Researcher: The target is CyaY, a frataxin-family protein from Betaproteobacteria, and the binder is a minibinder of 76 residues.

Target sequence: MMVRRFHDGGSMTETEYLEKIESAFAWIEAQVDGWNQSYDMVIETGRHGPVLETEFESGQKIITNAQAPTQQLWMASQYGAHHFVLTTEGWLDTRGAGLFEQVFASHASRLASVDCAPKGRTEDF

Starting binder: LASAIRALEQIFRDLEPTRARLKRQIEENRRAGGGSARGRALDRHLMSRLEDAEESLPDVQPNIEYLKRLREAMSQ

Modelled complex:
Amino acid sequence: MMVRRFHDGGSMTETEYLEKIESAFAWIEAQVDGWNQSYDMVIETGRHGPVLETEFESGQKIITNAQAPTQQLWMASQYGAHHFVLTTEGWLDTRGAGLFEQVFASHASRLASVDCAPKGRTEDF
Amino acid sequence: LASAIRALEQIFRDLEPTRARLKRQIEENRRAGGGSARGRALDRHLMSRLEDAEESLPDVQPNIEYLKRLREAMSQ
């Protein structure tokens, strides 16, 4: 066996981690497309290196970024900030707020003032 | 990367007025008769929102610092 592997959620290879981050960003972009269509809104996404900006019609944003040193997924908006670690259950908030998909959708719902229901999981993207 | 840092700095600044506003609302509710059932329910709601805002401030600052360090590394 020439390759050592880490199987807990905090010890991925760099390639695996970046793939998980890409999946999370793609999931966000898909949600935003669906919400825009369902509610006839103009939520914009933009990628800048390890960061995805999601801008709502008010000009307010959710900032989502990779945090490579800790292999975490980070998120912030005016409604709060969260750090997520990847587990077998998915990206879980380190302070117990739940899965990334639920927290992101909750912030989006508040920013858009509509029920922005999440669809699917980041792992499916 | 500079755009995301500015956005996070704005988020940090928005959390401060949100805290201040919630503190004022809690005080107003308590002065106007917060001992009623409706007043107690509103007090619990406002206190929960205040706690969420206060807990988020220490999470946003490291995010700003990390992205600033990354920007500096990329510019050199």

Where does the binder sit?

Modeller: Its two helices lie across the target's beta sheet, over the hydrophobic Val51, Ile63 and Trp74, with polar partners at Glu53, Asn65 and the loop residue Arg95. Every structure and outcome here is computed, and none is measured. Each candidate is built on, and compared with, the best design so far, the template.

Researcher: What happens with Ala4 to Gln in the binder's first helix and Asn63 to Ser in its second?

Modeller: Predicted binding is reduced. Gln4 reaches further, hydrogen bonding to target His48 and Glu53, but binder Ser3 loses its bond to Glu53. The shorter Ser63 still touches target Trp74 but gives up the hydrogen bond to Asn65. Either change could be responsible.

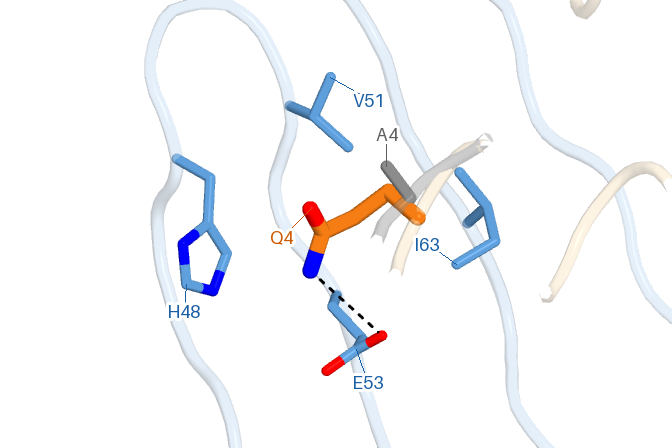
Ala4 to Gln, with the old side chain gray, the new one orange, and target His48, Val51, Glu53 and Ile63 blue. Only one of the repeated predictions is pictured each time, with dashes for its possible hydrogen bonds; the description keeps to bonds found in a majority of the models.

Researcher: And Leu1 to Phe with Ser3 to Asp, at the binder's N-terminus?

Modeller: That candidate underperforms in silico. Phe1 rests against target Pro50 and Val51, which leucine only grazes. Asp3, however, loses serine's hydrogen bond to target Glu53, as might be expected between two acidic side chains.

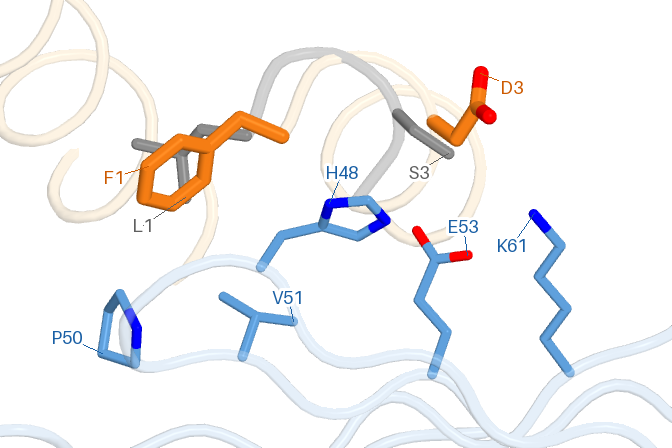
Leu1 to Phe and Ser3 to Asp, beside target Pro50, Val51 and Glu53.

Researcher: What about Leu8 to Arg, in the first helix?

Modeller: It comes out far behind in the prediction. Leu8 lies against target Ile63, whereas with arginine the binder cannot be placed reliably. A long, charged side chain probably suits this hydrophobic patch poorly.

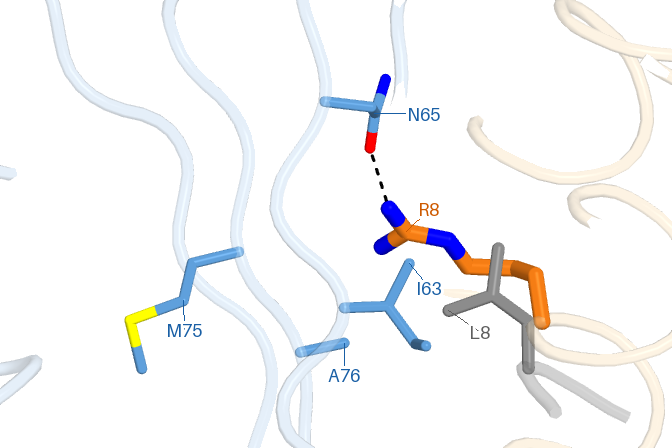
Leu8 to Arg, near target Ile63, Asn65, Met75 and Ala76.

Researcher: And Ile11 to Lys, one turn along?

Modeller: Predicted binding is sharply reduced. Ile11 nestles against target Ala76 and Ser77, while the lysine candidate has no dependable docked position. The cost of burying a charge is a plausible reason.

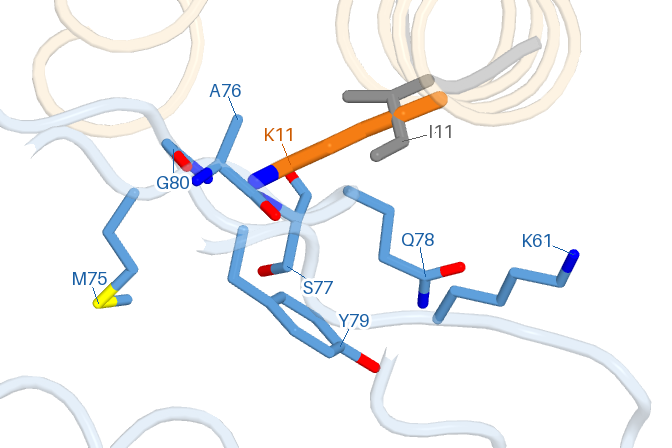
Ile11 to Lys, laid onto the template's pose, near target Ala76, Ser77 and Gln78.

Researcher: In the second helix, how do Glu55 to Arg and Leu67 to Lys fare?

Modeller: Together they are predicted to diminish binding. Glu55 hardly reaches target Arg95, but Arg55 puts a like charge against it, and binder Asp59 loses its salt bridge there. Lys67 keeps leucine's contact with target Val51 and adds a hydrogen bond to Asn65. Repulsion may explain the result, though neither change is isolated.

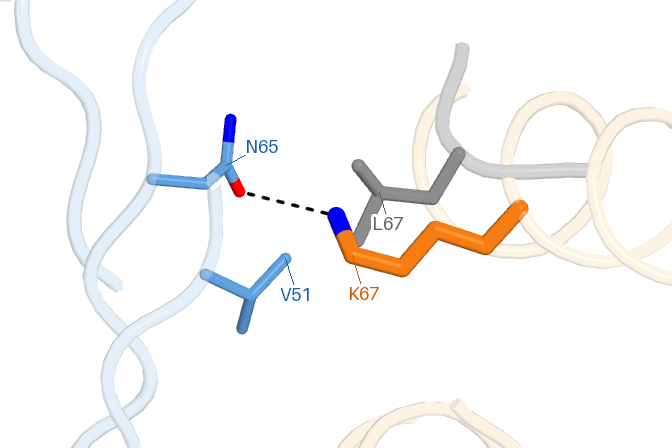
Leu67 to Lys, with target Val51 and Asn65.

Researcher: What about Leu67 to Glu with Leu70 to Met?

Modeller: This pair comes out behind in the prediction. The leucines cover target Val51 and Pro50, respectively, and both contacts disappear. Glu67 hydrogen bonds to target Asn65, but binder Asn63 stops doing so, and Asp59 loses its salt bridge. The new polar contact seems a poor exchange.

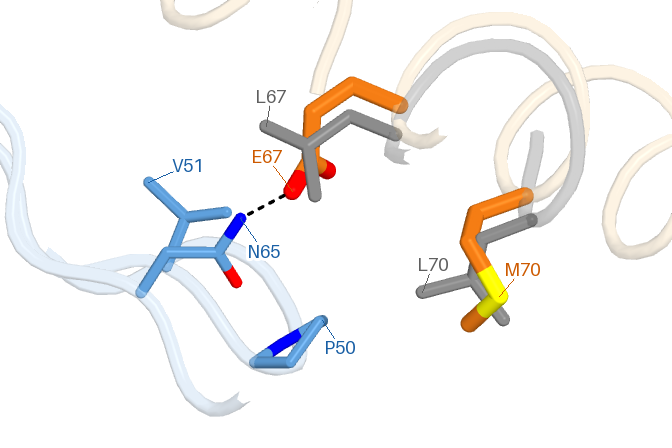
Leu67 to Glu and Leu70 to Met, with target Pro50, Val51 and Asn65.

Researcher: Suppose Ser3 to Asp comes with Leu8 to Val.

Modeller: Predicted binding is essentially unchanged, so the template stays. Asp3 again loses the bond to target Glu53, while Val8 keeps the Ile63 contact and adds Trp74. Binder Asp59 and Asn63 gain hydrogen bonds to target His83 and Gln67. Either the Ser3 bond matters little or these gains offset its loss.

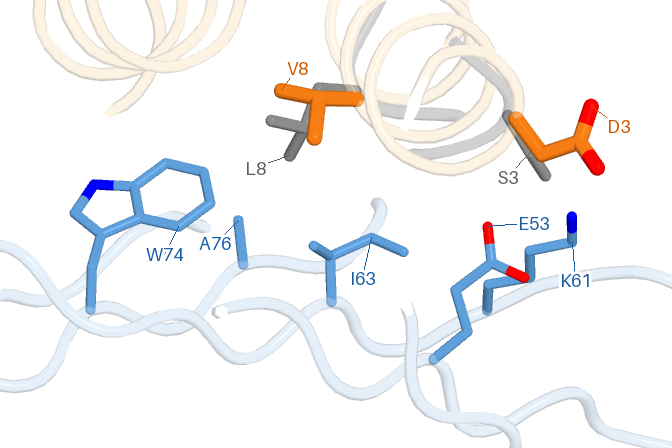
Leu8 to Val and Ser3 to Asp, with target Glu53, Ile63 and Trp74.

Researcher: And Ala4 to Arg with Glu55 to Gln?

Modeller: The candidate underperforms in silico. Arg4 forms a salt bridge with target Glu53, where alanine offers a backbone hydrogen bond, and Gln55 gains a hydrogen bond to target Arg95. Yet binder Ser3 loses its bond to Glu53, as it does beside Gln4. Long side chains at position 4 may disturb a close fit.

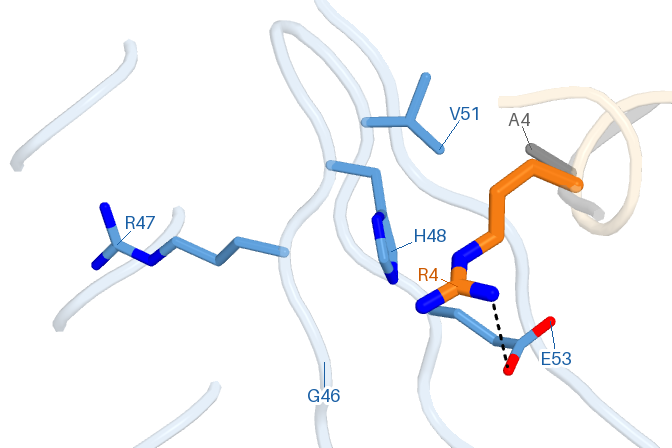
Ala4 to Arg, near target His48, Val51 and Glu53.

Researcher: What do Ser56 to Leu and Pro62 to Leu do in the second helix?

Modeller: They come out about level in the prediction and are not kept. Leu56 still meets target Gly80 and Ala81 but lacks serine's hydrogen bond to the Ala81 backbone. Leu62 loses proline's contact with target Trp74. New first-helix contacts with target Lys61, Trp74 and Gln78 may compensate.

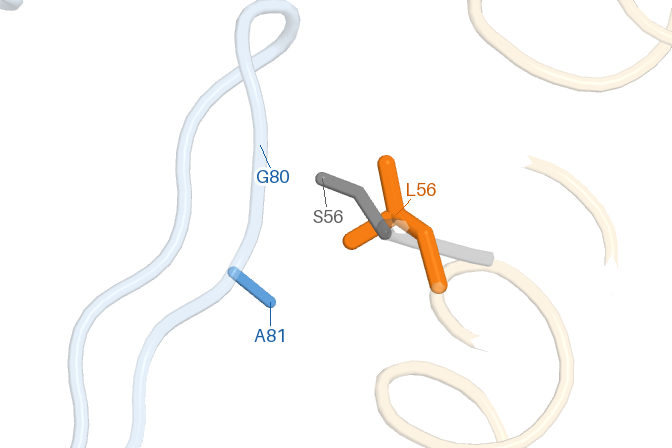
Ser56 to Leu, beside target Gly80 and Ala81.

Researcher: What about Pro62 to Glu?

Modeller: It outperforms the template in silico by a wide margin and becomes the new template. Both residues touch target Trp74, so the contacts do not explain the gain. Removing a proline may steady the helix, but Leu62 also removes it, with no net benefit alongside Leu56. Perhaps glutamate helps by suiting a helix while preserving the Trp74 contact.

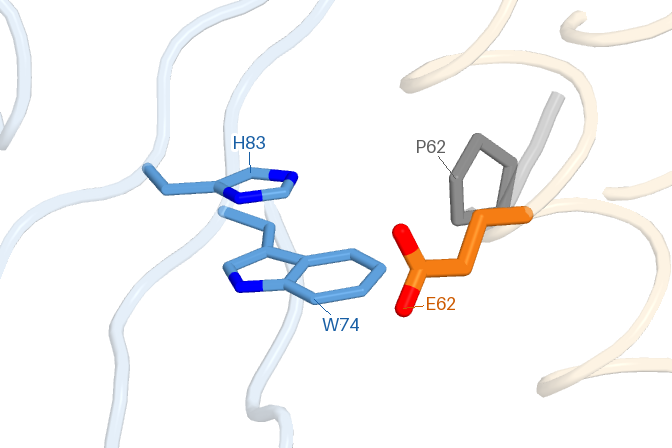
Pro62 to Glu, with target Trp74 and His83.

Researcher: With Glu62 carried forward, how does Ser56 to Thr do?

Modeller: Predicted binding is about the same, and serine stays. Thr56 touches target Gly80 but loses Ala81, including the backbone hydrogen bond. As with Leu56, that bond appears dispensable.

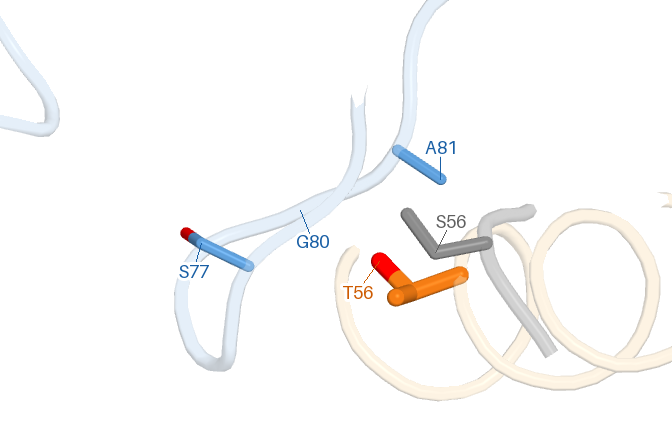
Ser56 to Thr, near target Ser77, Gly80 and Ala81.

Researcher: And Arg40 to Ala with Asn63 to Gln, both in the second helix?

Modeller: The candidate roughly ties in silico and is not adopted. Position 40 makes no lasting contact with the target either way. Gln63 retains asparagine's contacts with target Asn65 and Trp74 and adds a hydrogen bond to the backbone of target Ile63, without evident benefit.

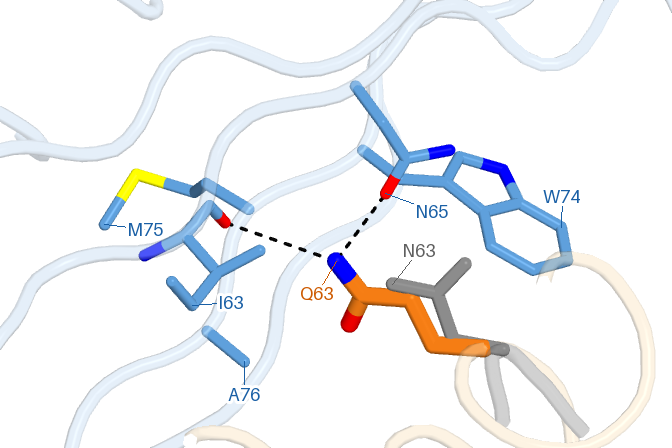
Asn63 to Gln, with target Ile63, Asn65 and Trp74.

Researcher: What about Leu15 to Arg, in the first helix?

Modeller: That change is predicted to diminish binding greatly. Leu15 only skims target Ser77, Gln78 and Gly80, while Arg15 hydrogen bonds to the Gln78 backbone. Elsewhere, binder Ala4 leaves target Val51, Ile11 leaves target Ala76, and Ser56 loses its hydrogen bond. Arginine may shift the binder's seating, but similar losses occur in level candidates, so the size of the drop is unexplained.

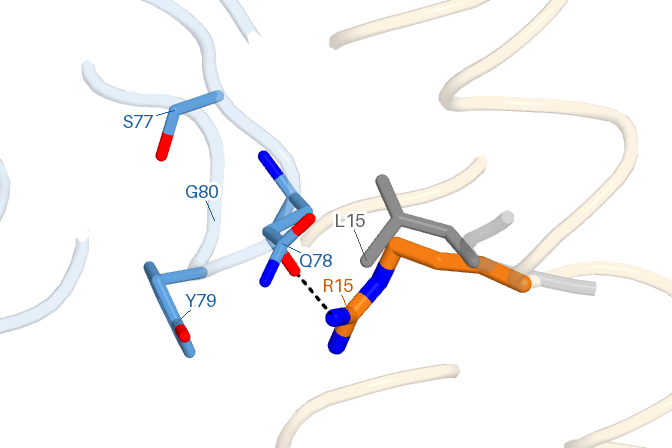
Leu15 to Arg, beside target Ser77, Gln78, Tyr79 and Gly80.

Researcher: How about Ala7 to Trp in the first helix and Tyr66 to Ser in the second?

Modeller: Predicted binding is reduced. Trp7 keeps alanine's contact with target Ile63 and extends to Gln60 and Lys61, bonding to the latter's backbone. Ser66 hydrogen bonds to target Gln67, but gives up tyrosine's packing against Gln67 and Pro69 and its bond to the Ala68 backbone. The lost ring, the added bulk, or both could be responsible.

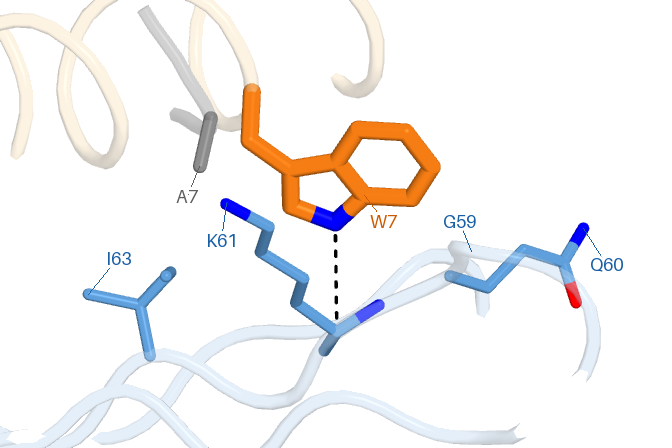
Ala7 to Trp, near target Gln60, Lys61 and Ile63.

Researcher: And Arg38 to Ser with Asn63 to Gln?

Modeller: There is no appreciable change in predicted binding, so the template stands. Neither residue at position 38, in the second helix, engages the target steadily. Gln63 again does asparagine's job, bonding to target Asn65 and leaning on Trp74.

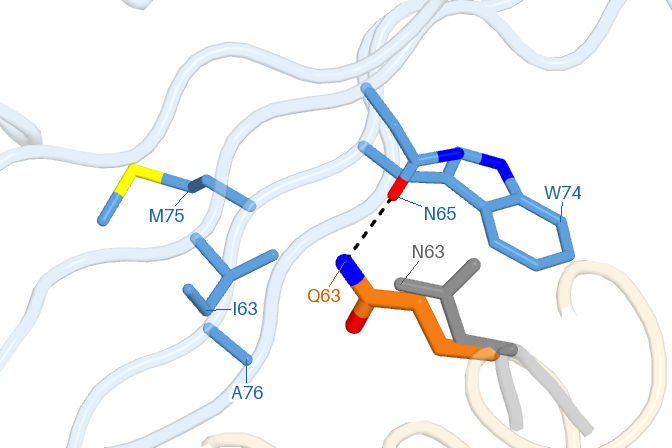
Asn63 to Gln, among target Ile63, Asn65, Trp74 and Ala76.

Researcher: What about Pro17 to Ala in the first helix and Asp52 to Tyr in the second?

Modeller: The pair comes out ahead in the prediction, and both changes join the template. Asp52 has no steady partner, whereas Tyr52 lies against target Tyr79, Gly80 and His82 and hydrogen bonds to His82 and His107. An aromatic ring with a hydroxyl seems well suited to that aromatic, polar patch. Position 17 stays out of the interface, but alanine may stabilize the helix, so the credit cannot be divided.

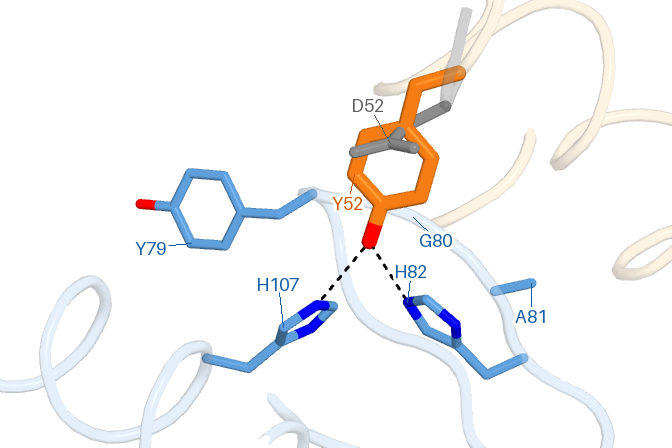
Asp52 to Tyr, with target Tyr79, Gly80, His82 and His107.

Researcher: And Ile11 to Leu with Glu62 to Asp?

Modeller: That candidate underperforms severely in silico. Leu11 keeps the contacts with target Ala76 and Ser77, but the shorter Asp62 loses Trp74. Binder Ala4, Ala7 and Asp14 also lose packing against target Glu53, Ile63 and Gln78, respectively. Aspartate's shorter reach and weaker helix preference may matter, as may leucine's different branching.

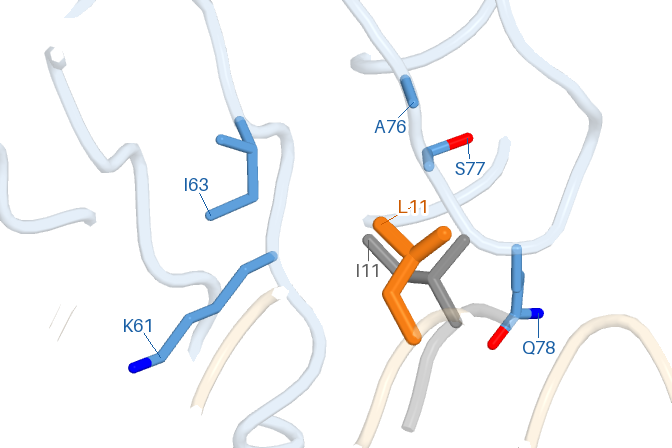
Ile11 to Leu, near target Ile63, Ala76, Ser77 and Gln78.

Researcher: Which design is best overall?

Modeller: The one carrying Pro17 to Ala, Asp52 to Tyr and Pro62 to Glu. Its predicted binding is greatly improved over the start, and its interface is modelled with confidence.

Final binder: LASAIRALEQIFRDLEATRARLKRQIEENRRAGGGSARGRALDRHLMSRLEYAEESLPDVQENIEYLKRLREAMSQ

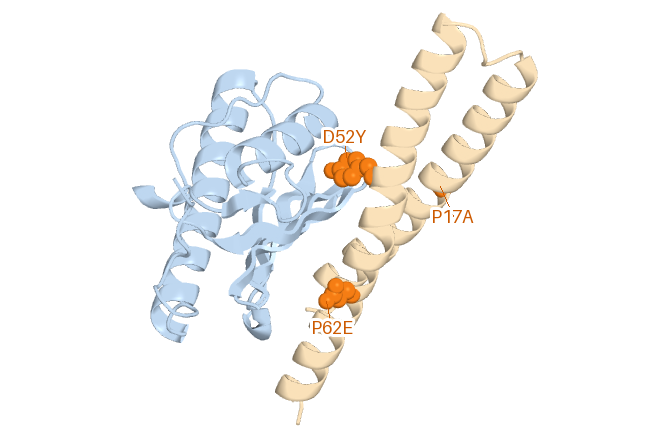
The final complex, with the target pale blue, the binder pale orange and the side chains that differ from the start as orange spheres.

Researcher: So what does this target want from a binder?

Modeller: On the first helix, the predictions favor small residues at positions 4 and 7, over target Val51, Glu53 and Ile63, although the larger alternatives appear only in paired changes. They also favor hydrophobic side chains at 8 and 11, facing target Ile63 and Ala76. Positive charge at 8, 11 or 15 is the clearest thing to avoid.

On the second helix, the best-supported choice is glutamate at 62, beside target Trp74. The favored design also has tyrosine at 52 for target His82 and His107, aspartate at 59 for target Arg95, tyrosine at 66 against target Pro69, and leucine at 67 over target Val51. Position 63 accepts asparagine or glutamine to bond with target Asn65, position 56 is fairly tolerant, and positive charge at 55 looks best avoided. An extra hydrogen bond or salt bridge is no guarantee of better predicted binding, especially when existing contacts are lost along the way.